Researcher: The target is a phytoene/squalene synthase family protein from Flavobacteriales.

Target sequence: MKEIFDIVSYRSSEITTKLYSTSFSLGIKALDRELHKPIYAIYGFVRLADEIVDTFHNFDKETLLSKFKHDTHESIKDKISLNPILNSFQDVVNSYNIDLDLVDTF

Starting minibinder: SMSRLLKIAASRIVDLAARSYTDEEIEERIESYEEIAEQLAKEGDEESQEALEFFLAVITELKEILNQ

In silico complex, binder last:
């Protein structure tokens, strides 16, 4: 059921945020509750993108980054991704009409 | 870059959420978030600086809403 998968997707973004950043996670909790999930979704995406660029040294970063960028655009167009981080991200991008040109900046 | 995406997205999300806030509620949040930003500014690591930029963007958006 897509509703359950969307819940999984947002929880995955929250887990990603909390594991990678204590300072940012605590900061998010200071925001109003309705802001938590969409901010987690944005940050989880940003963190995953940063890991490809900065951390995965023993892998083919160029191929991984190219695939990640393509999958990101497809997820926004299709309004779904089987990658939970991309799925919550596209939901926020589409719900808040975030400018797609920004997605190309990495 | 990714920091730019985070700031712009945060500003958009805050703008839509804060449309239901009173000016007093916005002022209280600005004060609270400025305290957090001050603490983050004292830390020297890159993670804290990313969080600082995010909170400064949120504060700026809230102040702009007060001035409209």
């Amino acid at each position: 059921m897509k509703e359950i998968f969307d819940i999984v997707s947002y929880r995955s973004s929250e887990i990603t945020t909390k594991l990678y950043s204590t300072s940012f996670s605590l900061g998010i909790k200071a925001l109003d509750r309705e802001l938590h999930k969409p901010i987690y979704a944005i940050y989880g995406f940003v963190r995953l993108a940063d890991e490809i660029v900065d951390t995965f040294h023993n892998f083919d970063k160029e191929t991984l980054l190219s695939k990640f960028k393509h999958d990101t655009h497809e997820s926004i167009k299709d309004k779904i991704s089987l990658n939970p981080i991309l799925n919550s991200f596209q939901d926020v991008v589409n719900s808040y009409n975030i400018d797609l040109d920004l997605v190309d900046t990495f | 870059s990714m920091s730019r995406l985070l700031k712009i997205a945060a500003s958009r999300i805050v703008d839509l959420a804060a449309r239901s806030y009173t000016d007093e509620e916005i002022e209280e949040r600005i004060e609270s978030y400025e305290e957090i930003a001050e603490q983050l500014a004292k830390e020297g690591d890159e993670e804290s600086q990313e969080a600082l930029e995010f909170f400064l963007a949120v504060i700026t958006e809230l102040k702009e809403i007060l001035n409209q």

Modeller: All structures and binding outcomes here are computed predictions, not measurements.

Researcher: How does L5M+I13M, in the binder's first helix, fare?

Modeller: It is a poorer predicted binder, so the starting design remains the reference. Met5 keeps the target's Phe45 and gains Val46, but loses Phe89 and Leu102. Met13 adds target Ile42 to isoleucine's contacts. Flexible methionines may fit less snugly than branched side chains, though either replacement could be responsible.

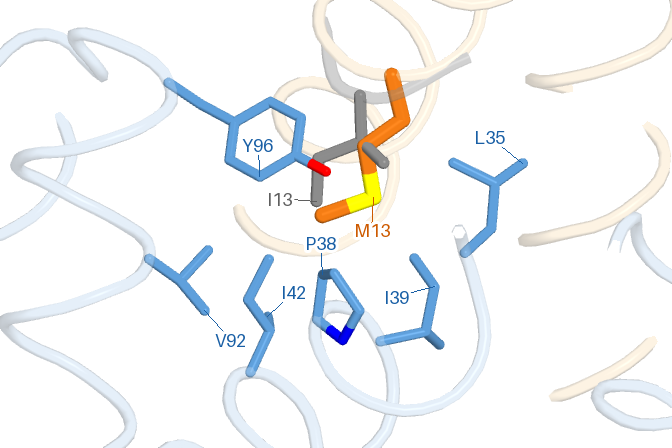
I13M beside target Pro38, Ile39, Ile42 and Tyr96, with the old side chain gray, the new one orange and target residues blue. The close-ups each come from a single predicted structure, whose polar contacts are dashed; a bond that most other predictions lack is treated as absent in the text.

Researcher: What about S32R+E47D, in the second and third helices?

Modeller: This is a better predicted binder and becomes the reference. Arg32 hydrogen-bonds to the target's Ala30 backbone, where serine had no steady partner. Asp47 keeps glutamate's bonds to target Ser21 and Thr22 and adds the Ser23 backbone. A shorter acid may suit that polar stretch, but the two effects are not separated.

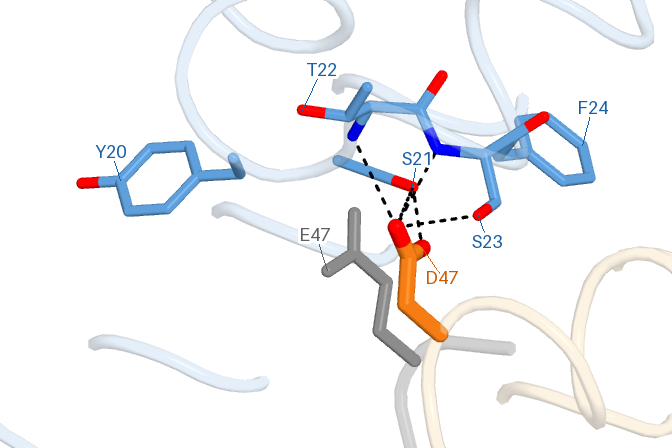
E47D beside target Ser21, Thr22 and Ser23.

Researcher: And R4K, in the first helix?

Modeller: It is a comparable predicted binder and is not kept. Arg4 only grazes the target's Leu102 and Thr105, and lysine makes no lasting contact, so there seems little to lose.

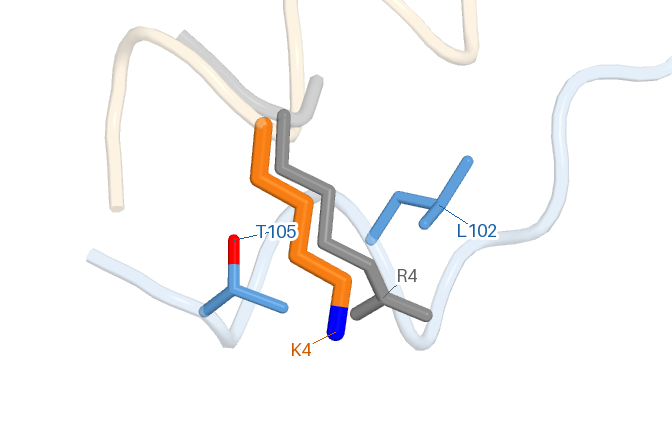
R4K near target Leu102 and Thr105.

Researcher: What does L6F+F55Y do, in the first and third helices?

Modeller: It gives a poorer predicted binder. Phe6 adds the target's Ile39 and Tyr43 to leucine's Phe24 and Ile42, while binder Leu5 loses Phe89. Tyr55 hydrogen-bonds to the target's Gly27 backbone but gives up phenylalanine's contact with Leu31. Extra bulk may shift the helices, though this pair cannot show which replacement matters.

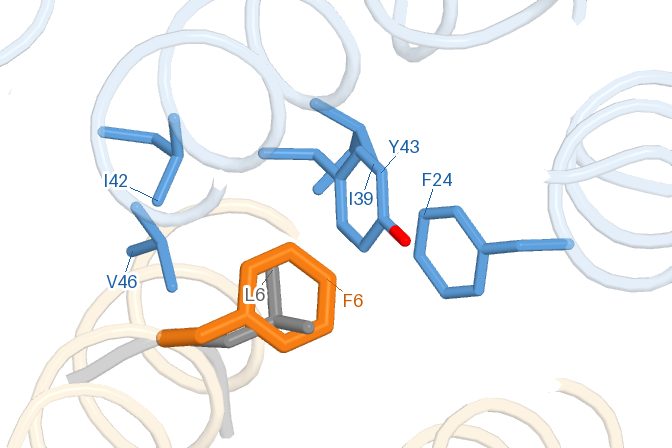
L6F among target Phe24, Ile39, Ile42 and Tyr43.

Researcher: Take R12K+F54M, also in the first and third helices.

Modeller: That mutant is a better predicted binder, and both replacements enter the reference. Lys12 loses arginine's hydrogen bond to the target's Tyr96 backbone, while Met54 meets the same Phe24, Leu31 and Ile39 as phenylalanine. Binder Asp47 gains a bond to the target's Phe24 backbone. Methionine may settle more easily into this hydrophobic patch, but the contacts offer no clear explanation.

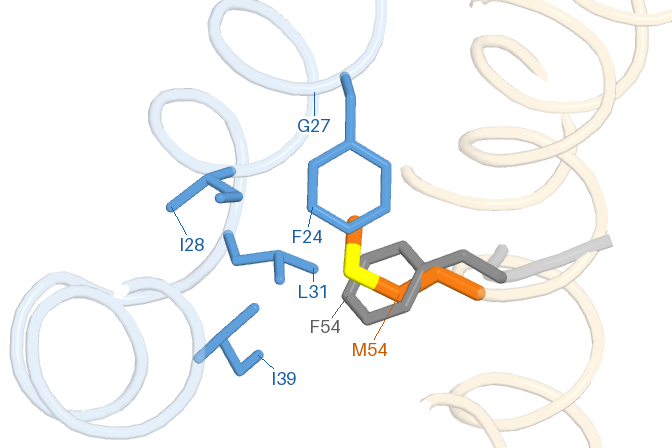
F54M against target Phe24, Leu31 and Ile39.

Researcher: How about F55N alone, in the third helix?

Modeller: The result is a poorer predicted binder. Phenylalanine lies against the target's Gly27 and Leu31, which asparagine hardly reaches. Glycine leaves an open patch on a helix, and a small polar side chain probably covers it less well than a ring.

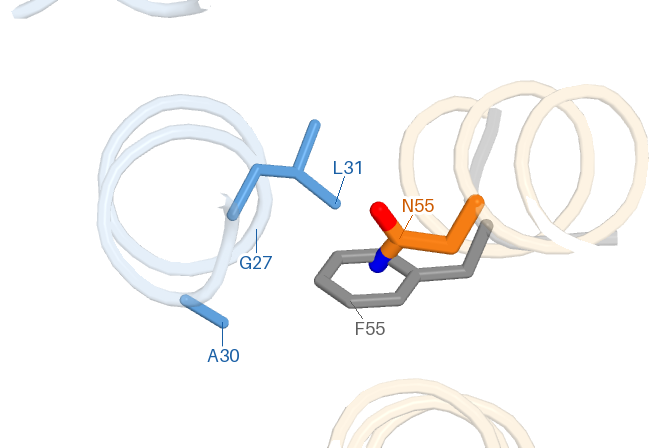
F55N near target Gly27 and Leu31.

Researcher: And A17K+Y33F, in the first and second helices?

Modeller: Together they make a poorer predicted binder. Lys17 extends alanine's contact with target Glu34 to Leu35 and Tyr96, without forming a salt bridge. Phe33 still rests on target Leu31 but lacks the hydroxyl for tyrosine's bond to the Asp32 backbone. That loss is a plausible cause, although lysine may contribute.

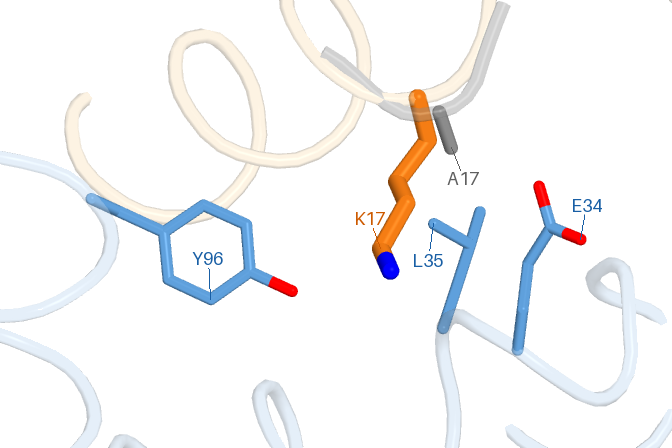
A17K beside target Glu34, Leu35 and Tyr96.

Researcher: What happens with F55Y by itself?

Modeller: It is a better predicted binder and takes over as the reference. The ring still covers the target's Gly27 and Leu31, and the hydroxyl now hydrogen-bonds to the backbone of both, which likely explains the gain. This casts suspicion on L6F in the earlier pair, though the reference has changed since.

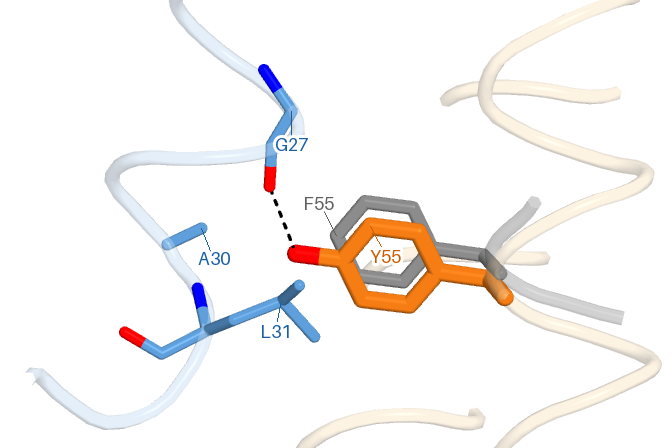
F55Y beside target Gly27, Ala30 and Leu31.

Researcher: What of L6F+E50G, in the first and third helices?

Modeller: Here we have a poorer predicted binder. Phe6 again adds target Ile39 and Tyr43, and binder Leu5 again loses Phe89, consistent with crowding. However, Gly50 also gives up most of glutamate's contact with target Phe24, and glycine tends to destabilize helices.

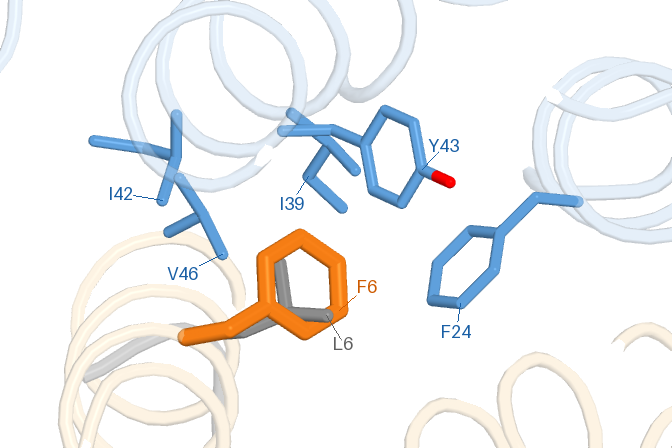
L6F with target Phe24, Ile39, Ile42, Tyr43 and Val46.

Researcher: How does S1F+D47S compare, at the binder's N-terminus and in its third helix?

Modeller: It is a much poorer predicted binder. Phe1 touches the target's Phe106, but Ser1's backbone bond to Thr105 disappears. Ser47 still hydrogen-bonds to target Ser21, yet loses aspartate's close fit against it, along with the charge. Either end of the interface may have loosened.

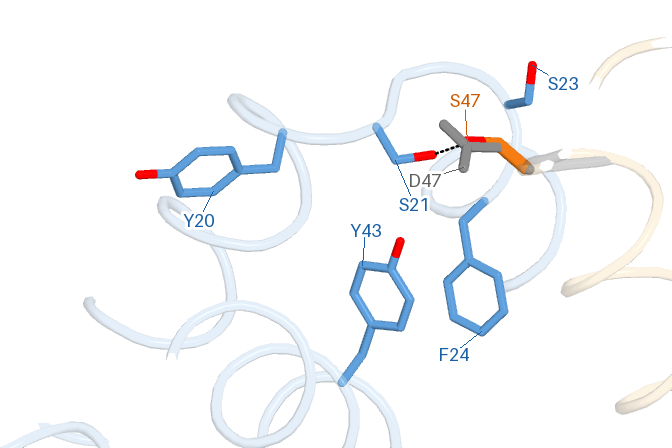
D47S near target Ser21, Ser23 and Phe24.

Researcher: And L5A+M54V, in the first and third helices?

Modeller: The mutant is about as good a predicted binder, and the reference stands. Ala5 trades leucine's contacts with target Phe45 and Phe89 for Leu102. Val54 keeps target Phe24 and swaps Leu31 and Ile39 for Ile28. Both positions appear to tolerate smaller hydrophobic residues, unless opposing effects cancel.

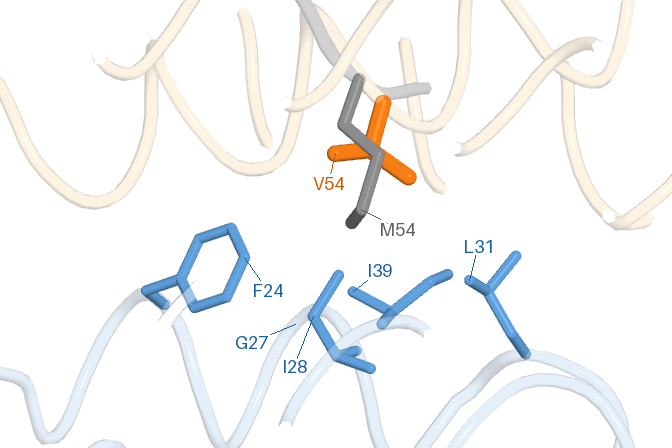
M54V among target Phe24, Ile28, Leu31 and Ile39.

Researcher: What about R4K+Y33N, in the first and second helices?

Modeller: This is a far poorer predicted binder. Lys4 drops arginine's contact with target Leu102. Asn33 only brushes target Leu31 and loses tyrosine's bonds to the backbone and side chain of Asp32. Since R4K alone made little difference earlier, losing the tyrosine is the likelier cause.

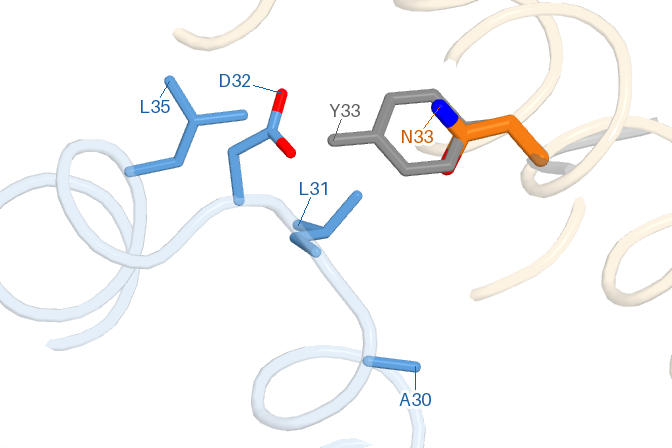
Y33N near target Leu31 and Asp32.

Researcher: Consider Y33G+I36V, both in the second helix.

Modeller: They produce a much poorer predicted binder. Gly33 has no side chain to reach the target's Leu31 or Asp32, and Val36 retreats from Ala30, which isoleucine contacts. Every mutant lacking Tyr33 has fared worse, suggesting it is an anchor, though each carries a second replacement.

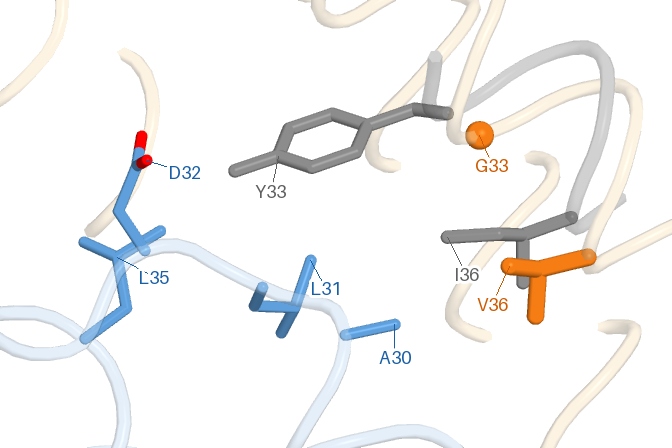
Y33G+I36V near target Ala30, Leu31 and Asp32.

Researcher: What comes of I13W+E50M, in the first and third helices?

Modeller: A far poorer predicted binder. Ile13 nestles among the target's Leu35, Pro38, Ile39 and Tyr96, whereas Trp13 meets only Leu35 and Asp32. Met50 touches target Phe24, as glutamate does. Contacts shift along the first helix, so tryptophan may be too large and displace the binder, though its effect is not isolated.

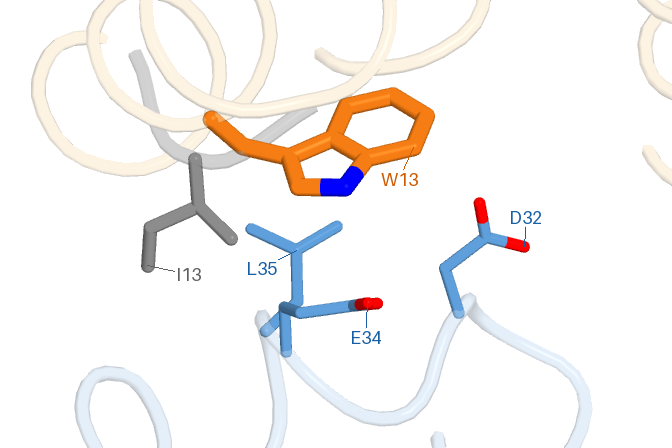
I13W near target Asp32, Glu34 and Leu35, with the old binder laid onto the new pose.

Researcher: And A10V+R32S, in the first and second helices?

Modeller: It is a similar predicted binder and is not adopted. Val10 leans on target Ile39, which alanine barely reaches, while Ser32 gives up arginine's salt bridge to target Asp32. Either that bridge matters little or valine compensates.

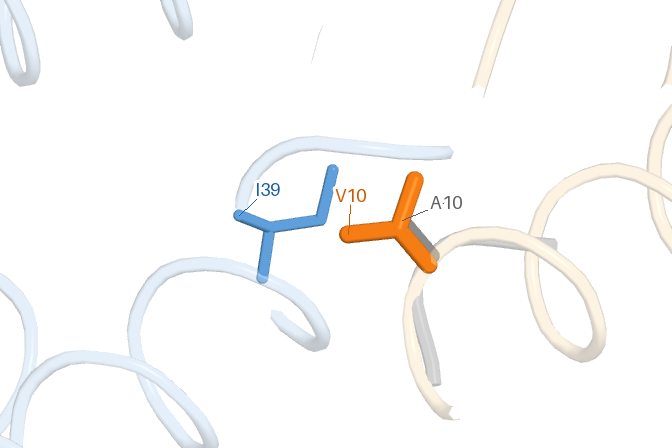
A10V beside target Ile39.

Researcher: How does A51L+Y55A, within the third helix, turn out?

Modeller: It is a much poorer predicted binder. Leu51 keeps alanine's contact with target Phe24 and adds Gly27, but Ala55 loses all of tyrosine's packing and hydrogen bonds at Gly27 and Leu31. As with F55N, removing the ring probably hurts, and leucine may also crowd the site.

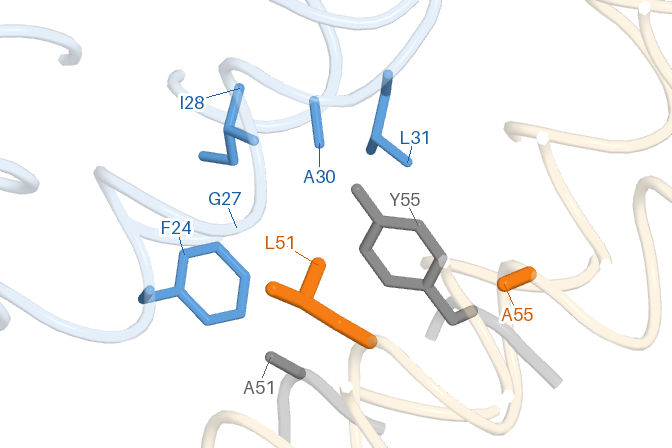
A51L+Y55A facing target Phe24, Gly27 and Leu31.

Researcher: Which design is best overall?

Modeller: The one carrying R12K+S32R+E47D+F54M+F55Y, a far better predicted binder than the start, with a confidently modelled interface.

Final sequence: SMSRLLKIAASKIVDLAARSYTDEEIEERIERYEEIAEQLAKEGDEDSQEALEMYLAVITELKEILNQ

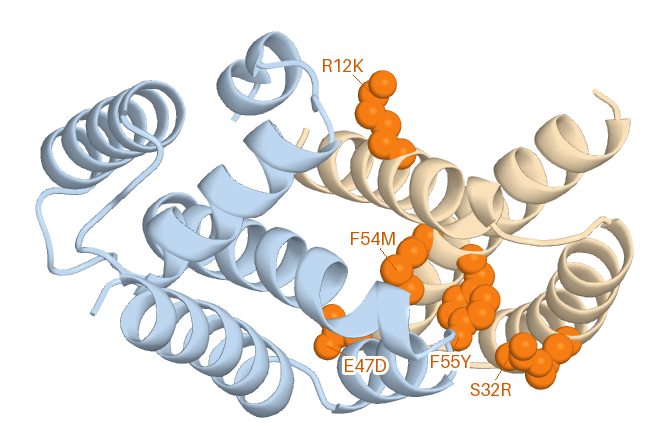
The whole final complex, with the target pale blue, the binder pale orange and side chains that differ from the start as orange spheres.

Researcher: So what does this target want from a binder?

Modeller: The predictions favor hydrophobic coverage with well-placed hydrogen bonds at its edges. The clearest preference is tyrosine at binder position 55, covering the target's Gly27 and Leu31 and bonding to their backbone. Paired replacements also point to Tyr33 against target Leu31 and Asp32, and to Asp47 beside target Ser21.

In the binder's first helix, they favor medium aliphatic side chains: Leu6 against target Phe24 and Ile42, and Ile13 among Leu35, Pro38, Ile39 and Tyr96. Position 54 suits a nonpolar residue such as methionine facing target Phe24, while positions 4, 5 and 32 appear more forgiving.

They argue against small residues at binder positions 33 and 55 and, less certainly, against bulky rings at 6 and 13. Adding contacts does not by itself make a better predicted binder.